# Designing a minibinder for a YgiT-type zinc finger protein

The target is a YgiT-type zinc finger domain-containing protein, or possibly one domain of it. Its binding site combines a hydrophobic surface of strands and helix, an exposed strand edge, an acidic patch and the N-terminal loop.

Target sequence: MKCVICKHGETKEGTTTVTFDRDGMTLVVKDVPAQVCTNCGEDYVDEHVAHEILAIAERMAKSGAQVDVRRYVPGSAMPC

Starting minibinder, 82 residues: NSPMARSAMEFLKQLRILVEMVRRAKKGGLNFSERTIKKVRRHISVAIKMLEELRKSGDPDYEALKREFDSLVSEFKRLMAQ

Structure prediction before any mutation:
Amino acid sequence: MKCVICKHGETKEGTTTVTFDRDGMTLVVKDVPAQVCTNCGEDYVDEHVAHEILAIAERMAKSGAQVDVRRYVPGSAMPC
Amino acid sequence: NSPMARSAMEFLKQLRILVEMVRRAKKGGLNFSERTIKKVRRHISVAIKMLEELRKSGDPDYEALKREFDSLVSEFKRLMAQ
């Protein structure tokens, strides 16, 4: 798709890394599916993926680790 | 609707996703990195410019899009004040 920020590049399927901070904890979610602009590097995460990232981060926060790095895994928002 | 209105709708969709992510993270006691907060601010800045162009052109979608934008900005400001 055409980048909505720079209006010059096209986005392509790729991945991004999303980082959260909490009271000295650093939580990193890698391999998040995103559309990434080839011109400016702006990434665009779909709404479903955003919800799954948050579910992953919430579970990471409960682990009590000061630094935790995990890969995105589909279905993380559906606890079973 | 016009190409300009469709572009504004896409900006607001992306802004809504970003604001919702911030809202959900804060509810869980998490803060997004400064990179993500700057991203939200970039999207707000672009959306302001897009909405002004819609207003000047007399686009019939302006009022609805402006209301949604104002709602999202108010929510973001509320979240940042926490």

The binder meets this site with two helices and the loop between them. Each mutant is ranked against the parent, the best design so far, which stays in place unless a mutant outranks it. All structures and binding outcomes here are computer predictions, not measurements.

## N31L/K39E/R42N

Binder Asn31 makes a backbone hydrogen bond with target Asp21, while Lys39 and Arg42 form salt bridges with target Asp43 and Glu42, respectively. Does N31L/K39E/R42N damage the interface?

Yes, predicted binding suffers badly, and no reliable pose emerges. Losing positive charge opposite the acidic patch is a likely cause, though the replacements cannot be separated.

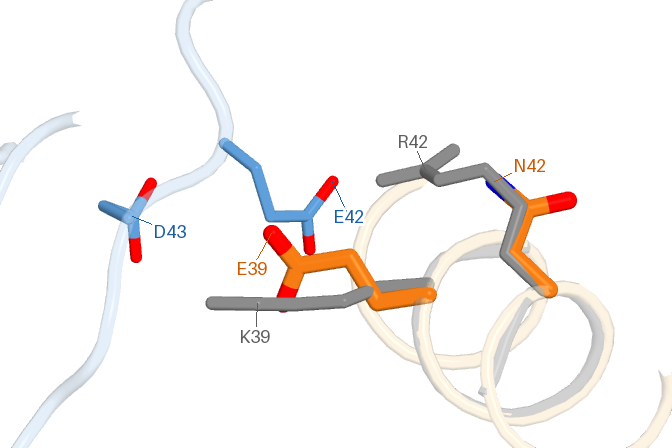
K39E/R42N is overlaid on the parent's pose near target Glu42 and Asp43, with old side chains gray, new ones orange and target residues blue. Dashes in these pictures mark polar contacts in a single prediction; the description keeps to bonds found in a majority of the models.

## E10T

Glu10, on the binder's first helix, grazes target Met1. Judge E10T: does binding drop?

No, it is predicted to hold steady. Thr10 makes no lasting contact, suggesting a peripheral position.

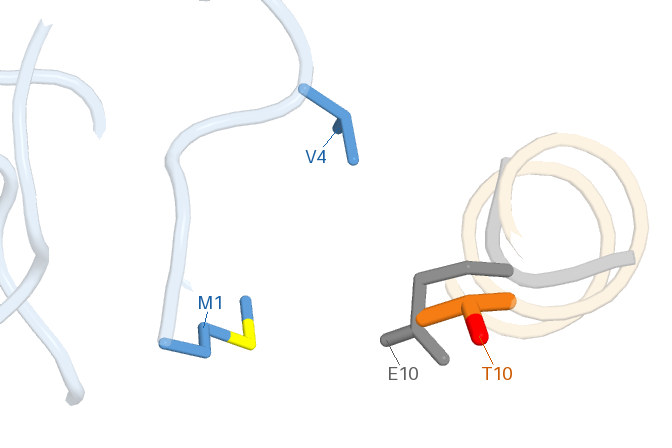
E10T is shown beside target Met1 and Val4.

## R35Q

Arg35, on the binder's second helix, forms a salt bridge with target Asp43. True or false: R35Q weakens the binder.

False; predicted binding barely shifts. Gln35 lets go of the target, but the bridge seems dispensable, perhaps because binder Lys39 also pairs with Asp43.

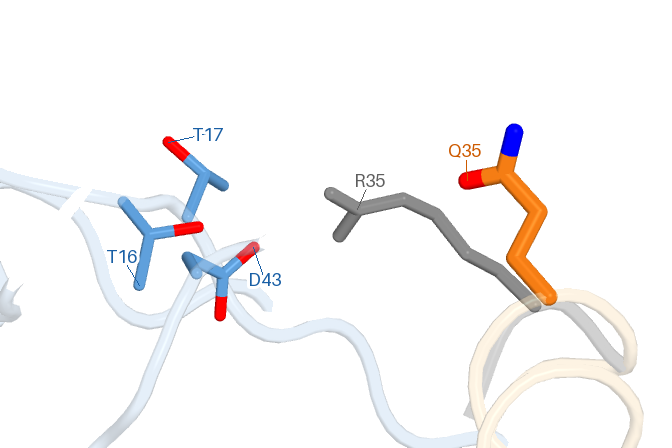
R35Q is shown with target Thr16, Thr17 and Asp43.

## H43R

Binder His43, on the second helix, rests against target Ile5 and Tyr44 and hydrogen-bonds to Glu42. Would H43R harm the interface?

No, modelled binding holds. Arg43 forms a salt bridge with target Glu42 and bonds to the Asp43 backbone. Binder Arg35 and Lys39 each lose an interaction with Asp43, so gains and losses may cancel.

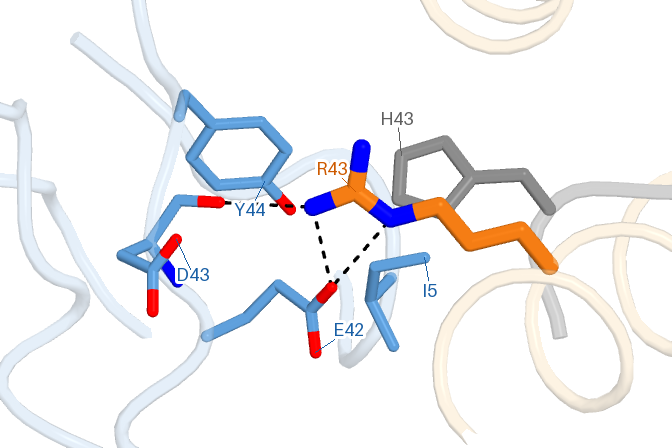
H43R is shown among target Ile5, Glu42, Asp43 and Tyr44.

## F11L/Q14H/R24E

Along the binder's first helix, Phe11 touches target Val4, Gln14 touches Tyr44, and Arg24 touches Leu54. Judge F11L/Q14H/R24E: does binding drop?

No, predicted binding climbs sharply, and this mutant becomes the parent. Each position keeps its partner, and His14 also reaches target Met1. These modest changes do not explain so large a gain or show which replacement matters.

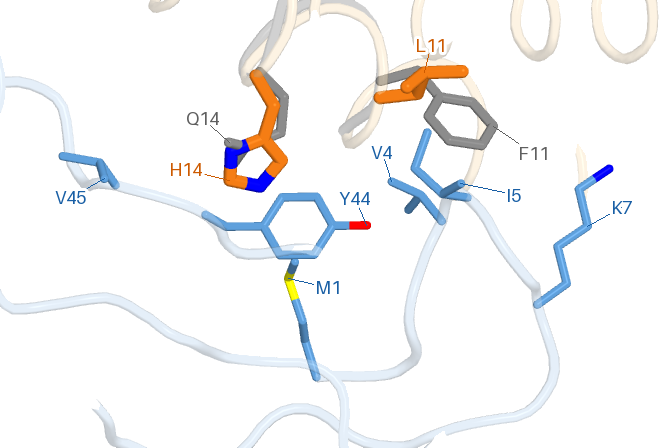
Q14H and F11L are shown near target Met1, Val4, Ile5 and Tyr44.

## E24K/R35P/H43N

Binder Glu24 lies against target Leu54, Arg35 pairs with Asp43, and His43 touches Ile5. True or false: E24K/R35P/H43N weakens binding.

True, it is predicted to become much weaker. Lys24 and Asn43 hydrogen-bond to target His51 and Glu42, respectively, while Pro35 has no stable partner. The Arg35 bridge was expendable earlier, so proline's backbone constraints or the other replacements may be responsible.

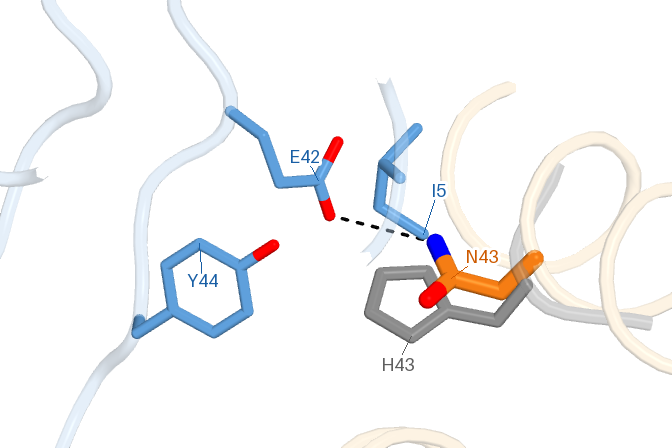
H43N is shown with target Ile5, Glu42 and Tyr44.

## N31E/F32L/K39E

In the binder's loop, Asn31 bonds to the backbone of target Asp21, and Phe32 covers Val18 and Phe20. Binder Lys39 bridges target Glu42 and Asp43. Does N31E/F32L/K39E damage the interface?

Yes, computed binding suffers greatly. The backbone bond survives and Leu32 still touches Phe20, but Glu39 now faces two acidic target residues. Repulsion is a plausible contributor.

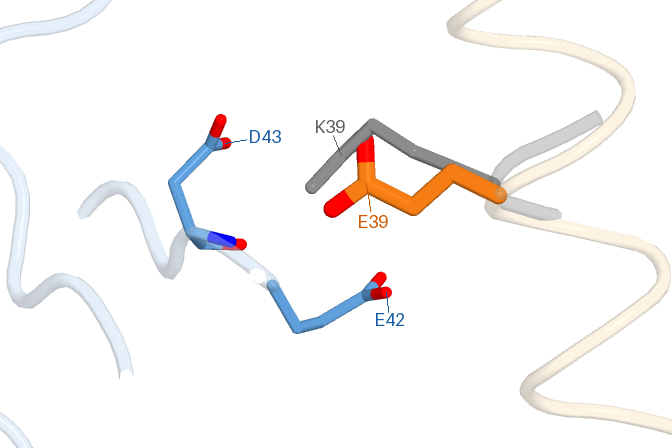
K39E is shown opposite target Glu42 and Asp43.

## E24L/A25Y/K39N

Binder Glu24 and Ala25 contact target Leu54 and Phe20, respectively, and Lys39 engages the acidic patch. Judge E24L/A25Y/K39N: does binding fall?

Yes, it falls steeply in the prediction, leaving the binder's placement uncertain. Tyrosine may crowd the space alanine occupied, and asparagine cannot supply lysine's charge.

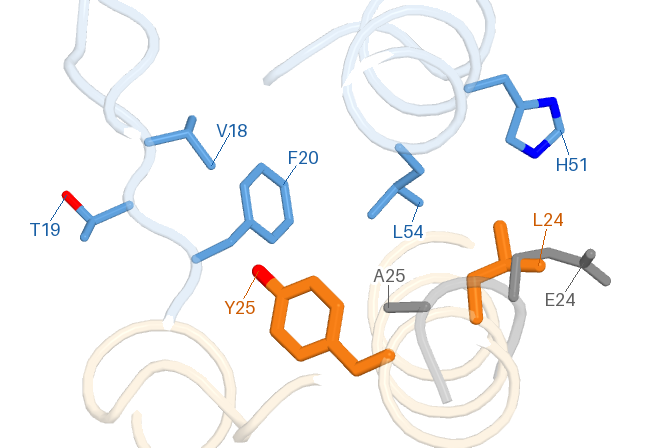
A25Y and E24L are shown near target Phe20, His51 and Leu54.

## G28V/R42E/H43M

The backbone of binder Gly28, at the end of the first helix, bonds to target Arg22. Binder Arg42 pairs with target Glu42, and His43 touches Ile5. True or false: G28V/R42E/H43M makes a weaker binder.

True, it is expected to be weaker. Val28 meets target Glu58 and Met43 meets Tyr44, but the binder's new glutamate sits close to the target's Glu42. Turning attraction into repulsion may outweigh that packing.

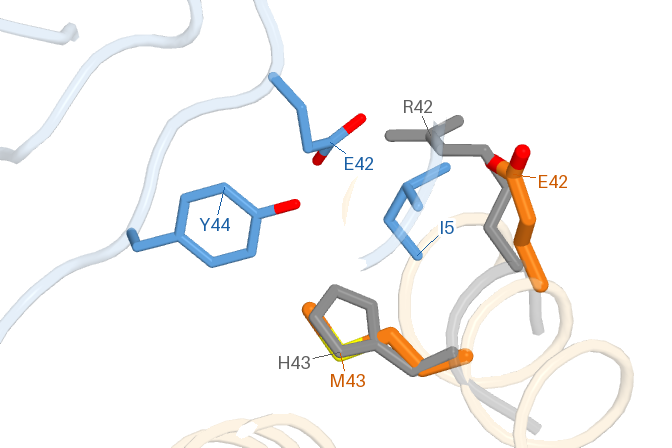
H43M and R42E are shown with target Ile5, Glu42 and Tyr44.

## L11A

Binder Leu11 rests on target Val4. Would L11A hurt the interface?

No, binding is predicted to hold. Ala11 only brushes Val4, but binder His14 now contacts that residue, and His43 gains contacts with target Glu42 and Tyr44. These adjustments may compensate.

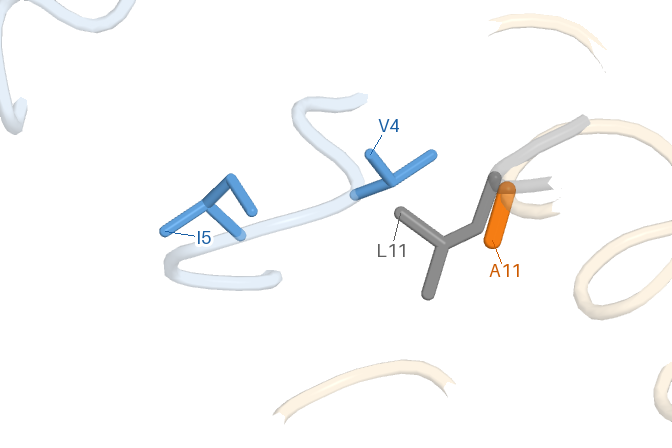
L11A is shown beside target Val4 and Ile5.

## L11M/H14N/L30I

Binder Leu11 touches target Val4, His14 touches Met1 and Tyr44, and Leu30 sits among Phe20, Arg22 and Ala57. Judge L11M/H14N/L30I: does binding drop?

Yes, modelled binding drops. Met11 keeps Val4, Asn14 loses Met1, and Ile30 trades Arg22 for target Glu58 and Ala61. Either lost contact could contribute, but neither is tested alone.

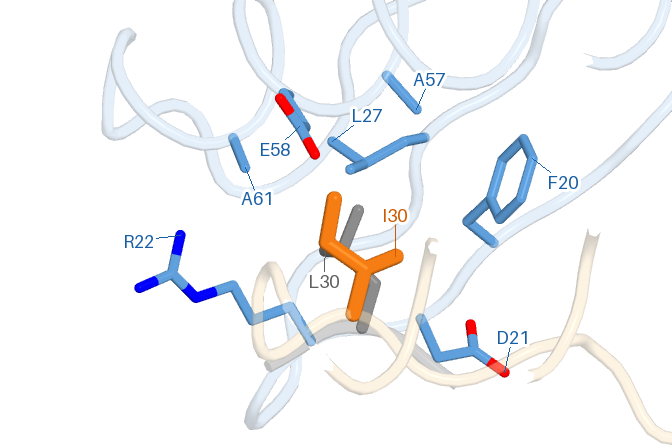
L30I is shown with target Phe20, Arg22, Ala57, Glu58 and Ala61.

## A25M

Binder Ala25 sits against target Phe20. True or false: A25M weakens the binder.

True, predicted binding weakens, although the methionine keeps Phe20 and adds target Leu54. A small side chain probably lets the helix settle more comfortably, which also fits the earlier tyrosine mutant.

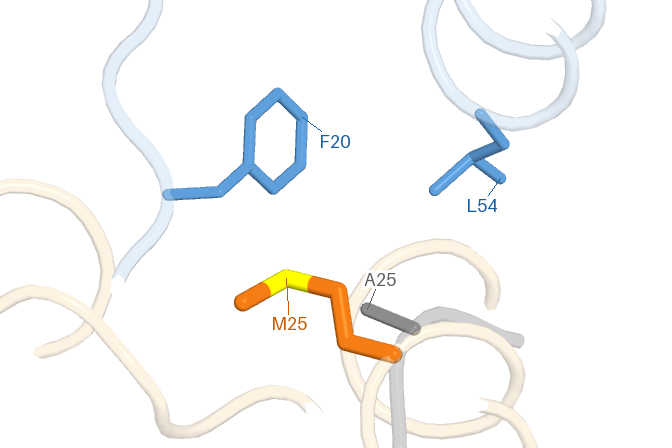
A25M is shown with target Phe20 and Leu54.

## E24Q/L30T/K39R

Binder Glu24 touches target Leu54, Leu30 nestles beside Phe20, and Lys39 bridges Glu42 and Asp43. Does E24Q/L30T/K39R damage the interface?

Yes, expected binding suffers severely, with no dependable pose to explain why. Arginine preserves the positive charge, so lysine's shape may matter, or the cost may lie with the other replacements.

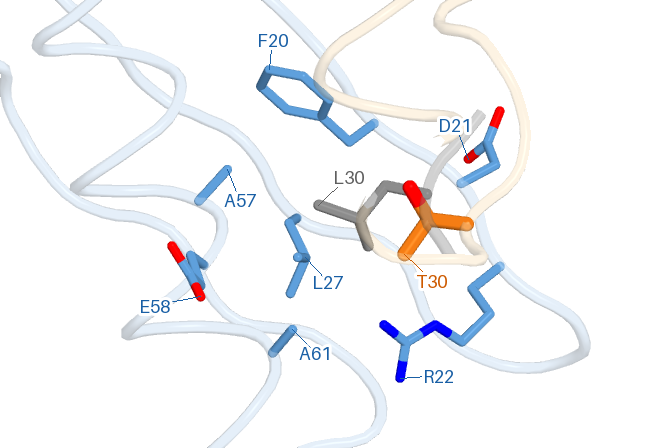
L30T is overlaid on the parent's pose near target Phe20, Arg22 and Ala57.

## F32V

Binder Phe32 lies against target Val18 and Phe20. Judge F32V: does binding drop?

No, computed binding rises greatly, making this mutant the parent. Val32 keeps only Phe20, while binder Met21 regains contact with target Leu54. Removing the bulky ring may let the surrounding surfaces fit better. Leucine here accompanied a large loss, but K39E could have masked any benefit.

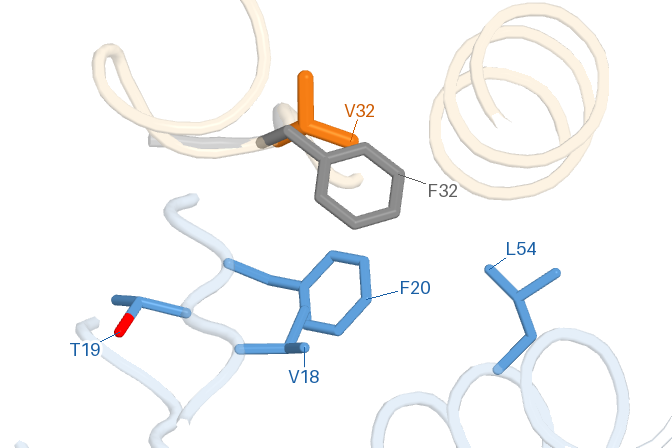
F32V is shown with target Val18, Thr19, Phe20 and Leu54.

## M21F

Binder Met21, on the first helix, contacts target Phe20, Ala50 and Leu54. True or false: M21F weakens binding.

False; predicted binding hardly moves. Phe21 keeps those partners and adds target Val18 and Ile53, while binder Leu30 loses target Leu27. Methionine apparently fills this space well enough.

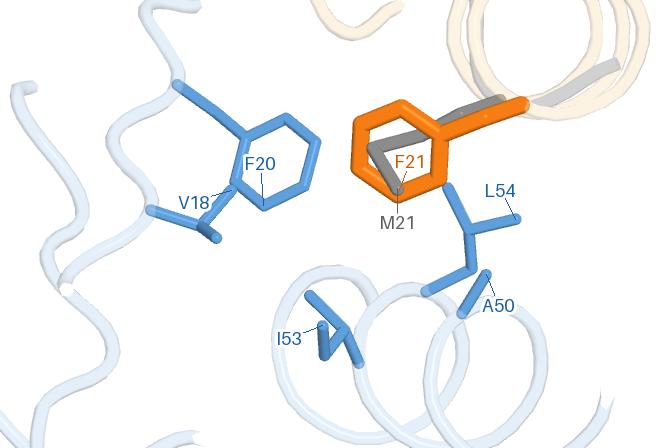
M21F is shown among target Val18, Phe20, Ala50, Ile53 and Leu54.

## E20N/L30N/N31K

Binder Glu20 lies near the like charge of target Glu47. Binder Leu30 contacts target Phe20, Arg22, Leu27 and Ala57, and Asn31 bonds to the Asp21 backbone. Would E20N/L30N/N31K harm the interface?

No, modelled binding holds. Asn20 makes no lasting contact, Asn30 keeps Phe20 and hydrogen-bonds to Arg22, and Lys31 preserves the backbone bond. New polar contacts and reduced repulsion may offset the lost hydrophobic packing.

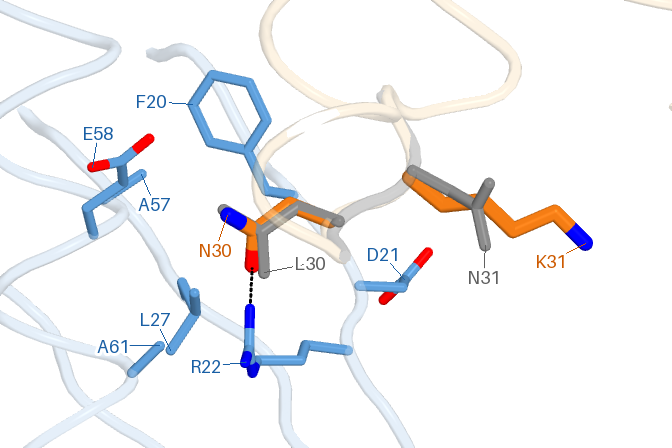
L30N and N31K are shown near target Phe20, Asp21 and Arg22.

## S7V/I17V/L30P

On the binder's first helix, Ser7 grazes target Val4 and Ile17 touches Glu47, while Leu30 in the loop sits beside target Phe20. Judge S7V/I17V/L30P: does binding fall?

Yes, it is predicted to fall sharply. Val7 remains marginal and Val17 adds target Ala50, but Pro30 merely brushes Arg22. Binder Asn31 loses its backbone bond and Ala25 leaves target Phe20, suggesting that proline distorts the loop.

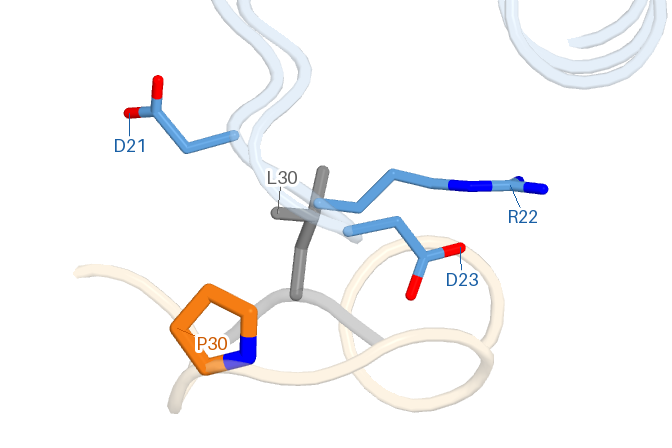
L30P is shown near target Asp21, Arg22 and Asp23, with the parent overlaid on the mutant's pose.

## L11M/R35P/H43Y

Binder Leu11 touches target Val4, Arg35 pairs with Asp43, and His43 touches Ile5. True or false: L11M/R35P/H43Y makes a weaker binder.

True, computed binding weakens. Met11 adds target Ile5, and Tyr43 hydrogen-bonds to Glu42 and the Asp43 backbone. However, Pro35 has no steady partner, binder Lys39 loses its Glu42 bridge, and Leu30 leaves target Phe20. Proline or the bulky tyrosine may disturb the fit.

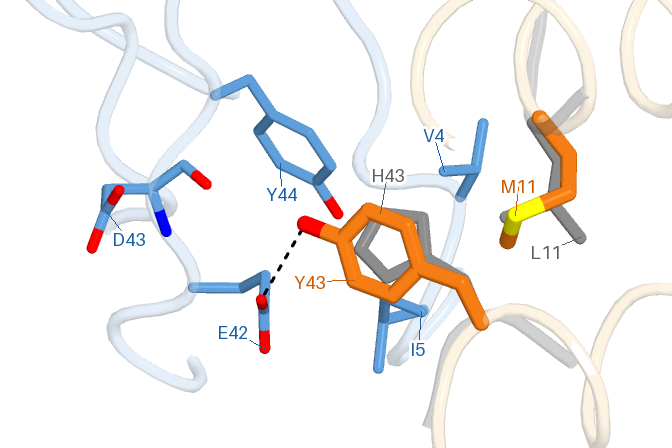
H43Y and L11M are shown with target Val4, Ile5, Glu42, Asp43 and Tyr44.

## E10T/G28I/G29D

Binder Glu10 touches target Val4, while Gly28 and Gly29, where helix turns into loop, skim target Arg22. Does E10T/G28I/G29D damage the interface?

No, predicted binding benefits, and the mutant becomes the parent. Thr10 contacts target Met1 and Val4, Ile28 rests on Glu58, and Asp29 forms a salt bridge with Arg22. Binder Lys13 also gains a bridge to target Asp46. E10T alone was neutral in an earlier parent, which points toward the glycine replacements without isolating either.

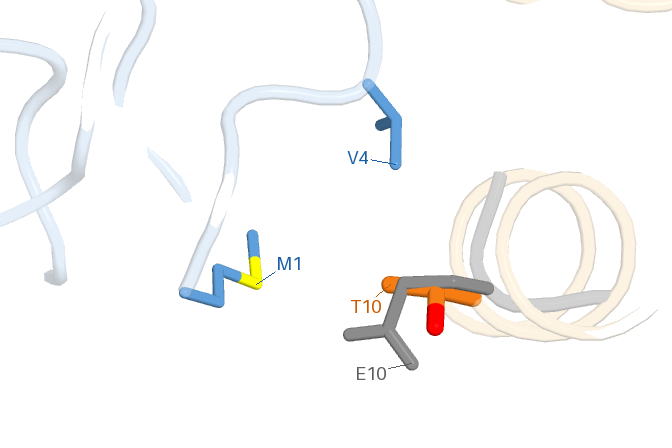
E10T is shown next to target Met1 and Val4.

## What this target wants from a binder

The top-ranked design carries F11L/Q14H/R24E, F32V and E10T/G28I/G29D, and is predicted to bind far better than the start, with a confidently modelled interface.

Final sequence: NSPMARSAMTLLKHLRILVEMVREAKKIDLNVSERTIKKVRRHISVAIKMLEELRKSGDPDYEALKREFDSLVSEFKRLMAQ

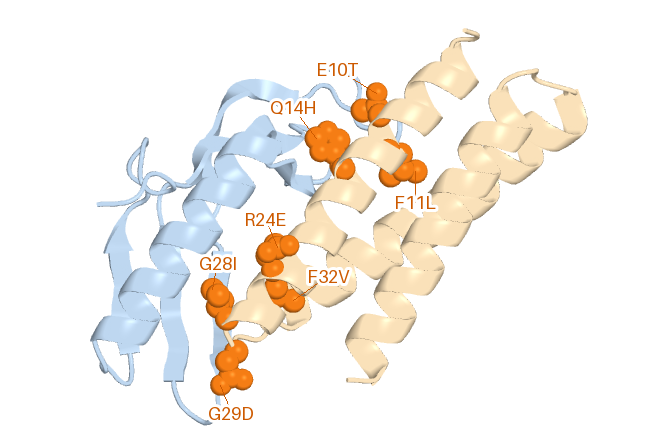
The final complex shows the target in pale blue and the binder in pale orange, with side chains that differ from the start as orange spheres.

The predictions favor positive charge opposite target Glu42 and Asp43, supplied by binder Lys39 and Arg42. Every mutant that replaces either ranks lower, though always alongside other replacements. Binder position 35 tolerates glutamine, and position 43 takes histidine or arginine.

Around target Phe20 and Leu54, they favor compact hydrophobic side chains. Binder Ala25 and Val32 have the clearest support, each outranking a larger residue in a single replacement. Position 21 accepts methionine or phenylalanine, and position 30 suits leucine or, in one combination, asparagine. The backbones of binder residues 31 and 33 pair with the target strand at Asp21 and Thr19.

Toward the edges, the preferred design sets binder His14 against target Tyr44, Ile28 against Glu58 and an acidic Asp29 against Arg22, although their individual contributions are unresolved. Binder position 11 can be leucine or alanine.

The predictions argue against acidic residues facing the acidic patch, bulk at binder position 25 and, less certainly, proline at positions 30 or 35. Extra contacts alone do not reliably improve predicted binding.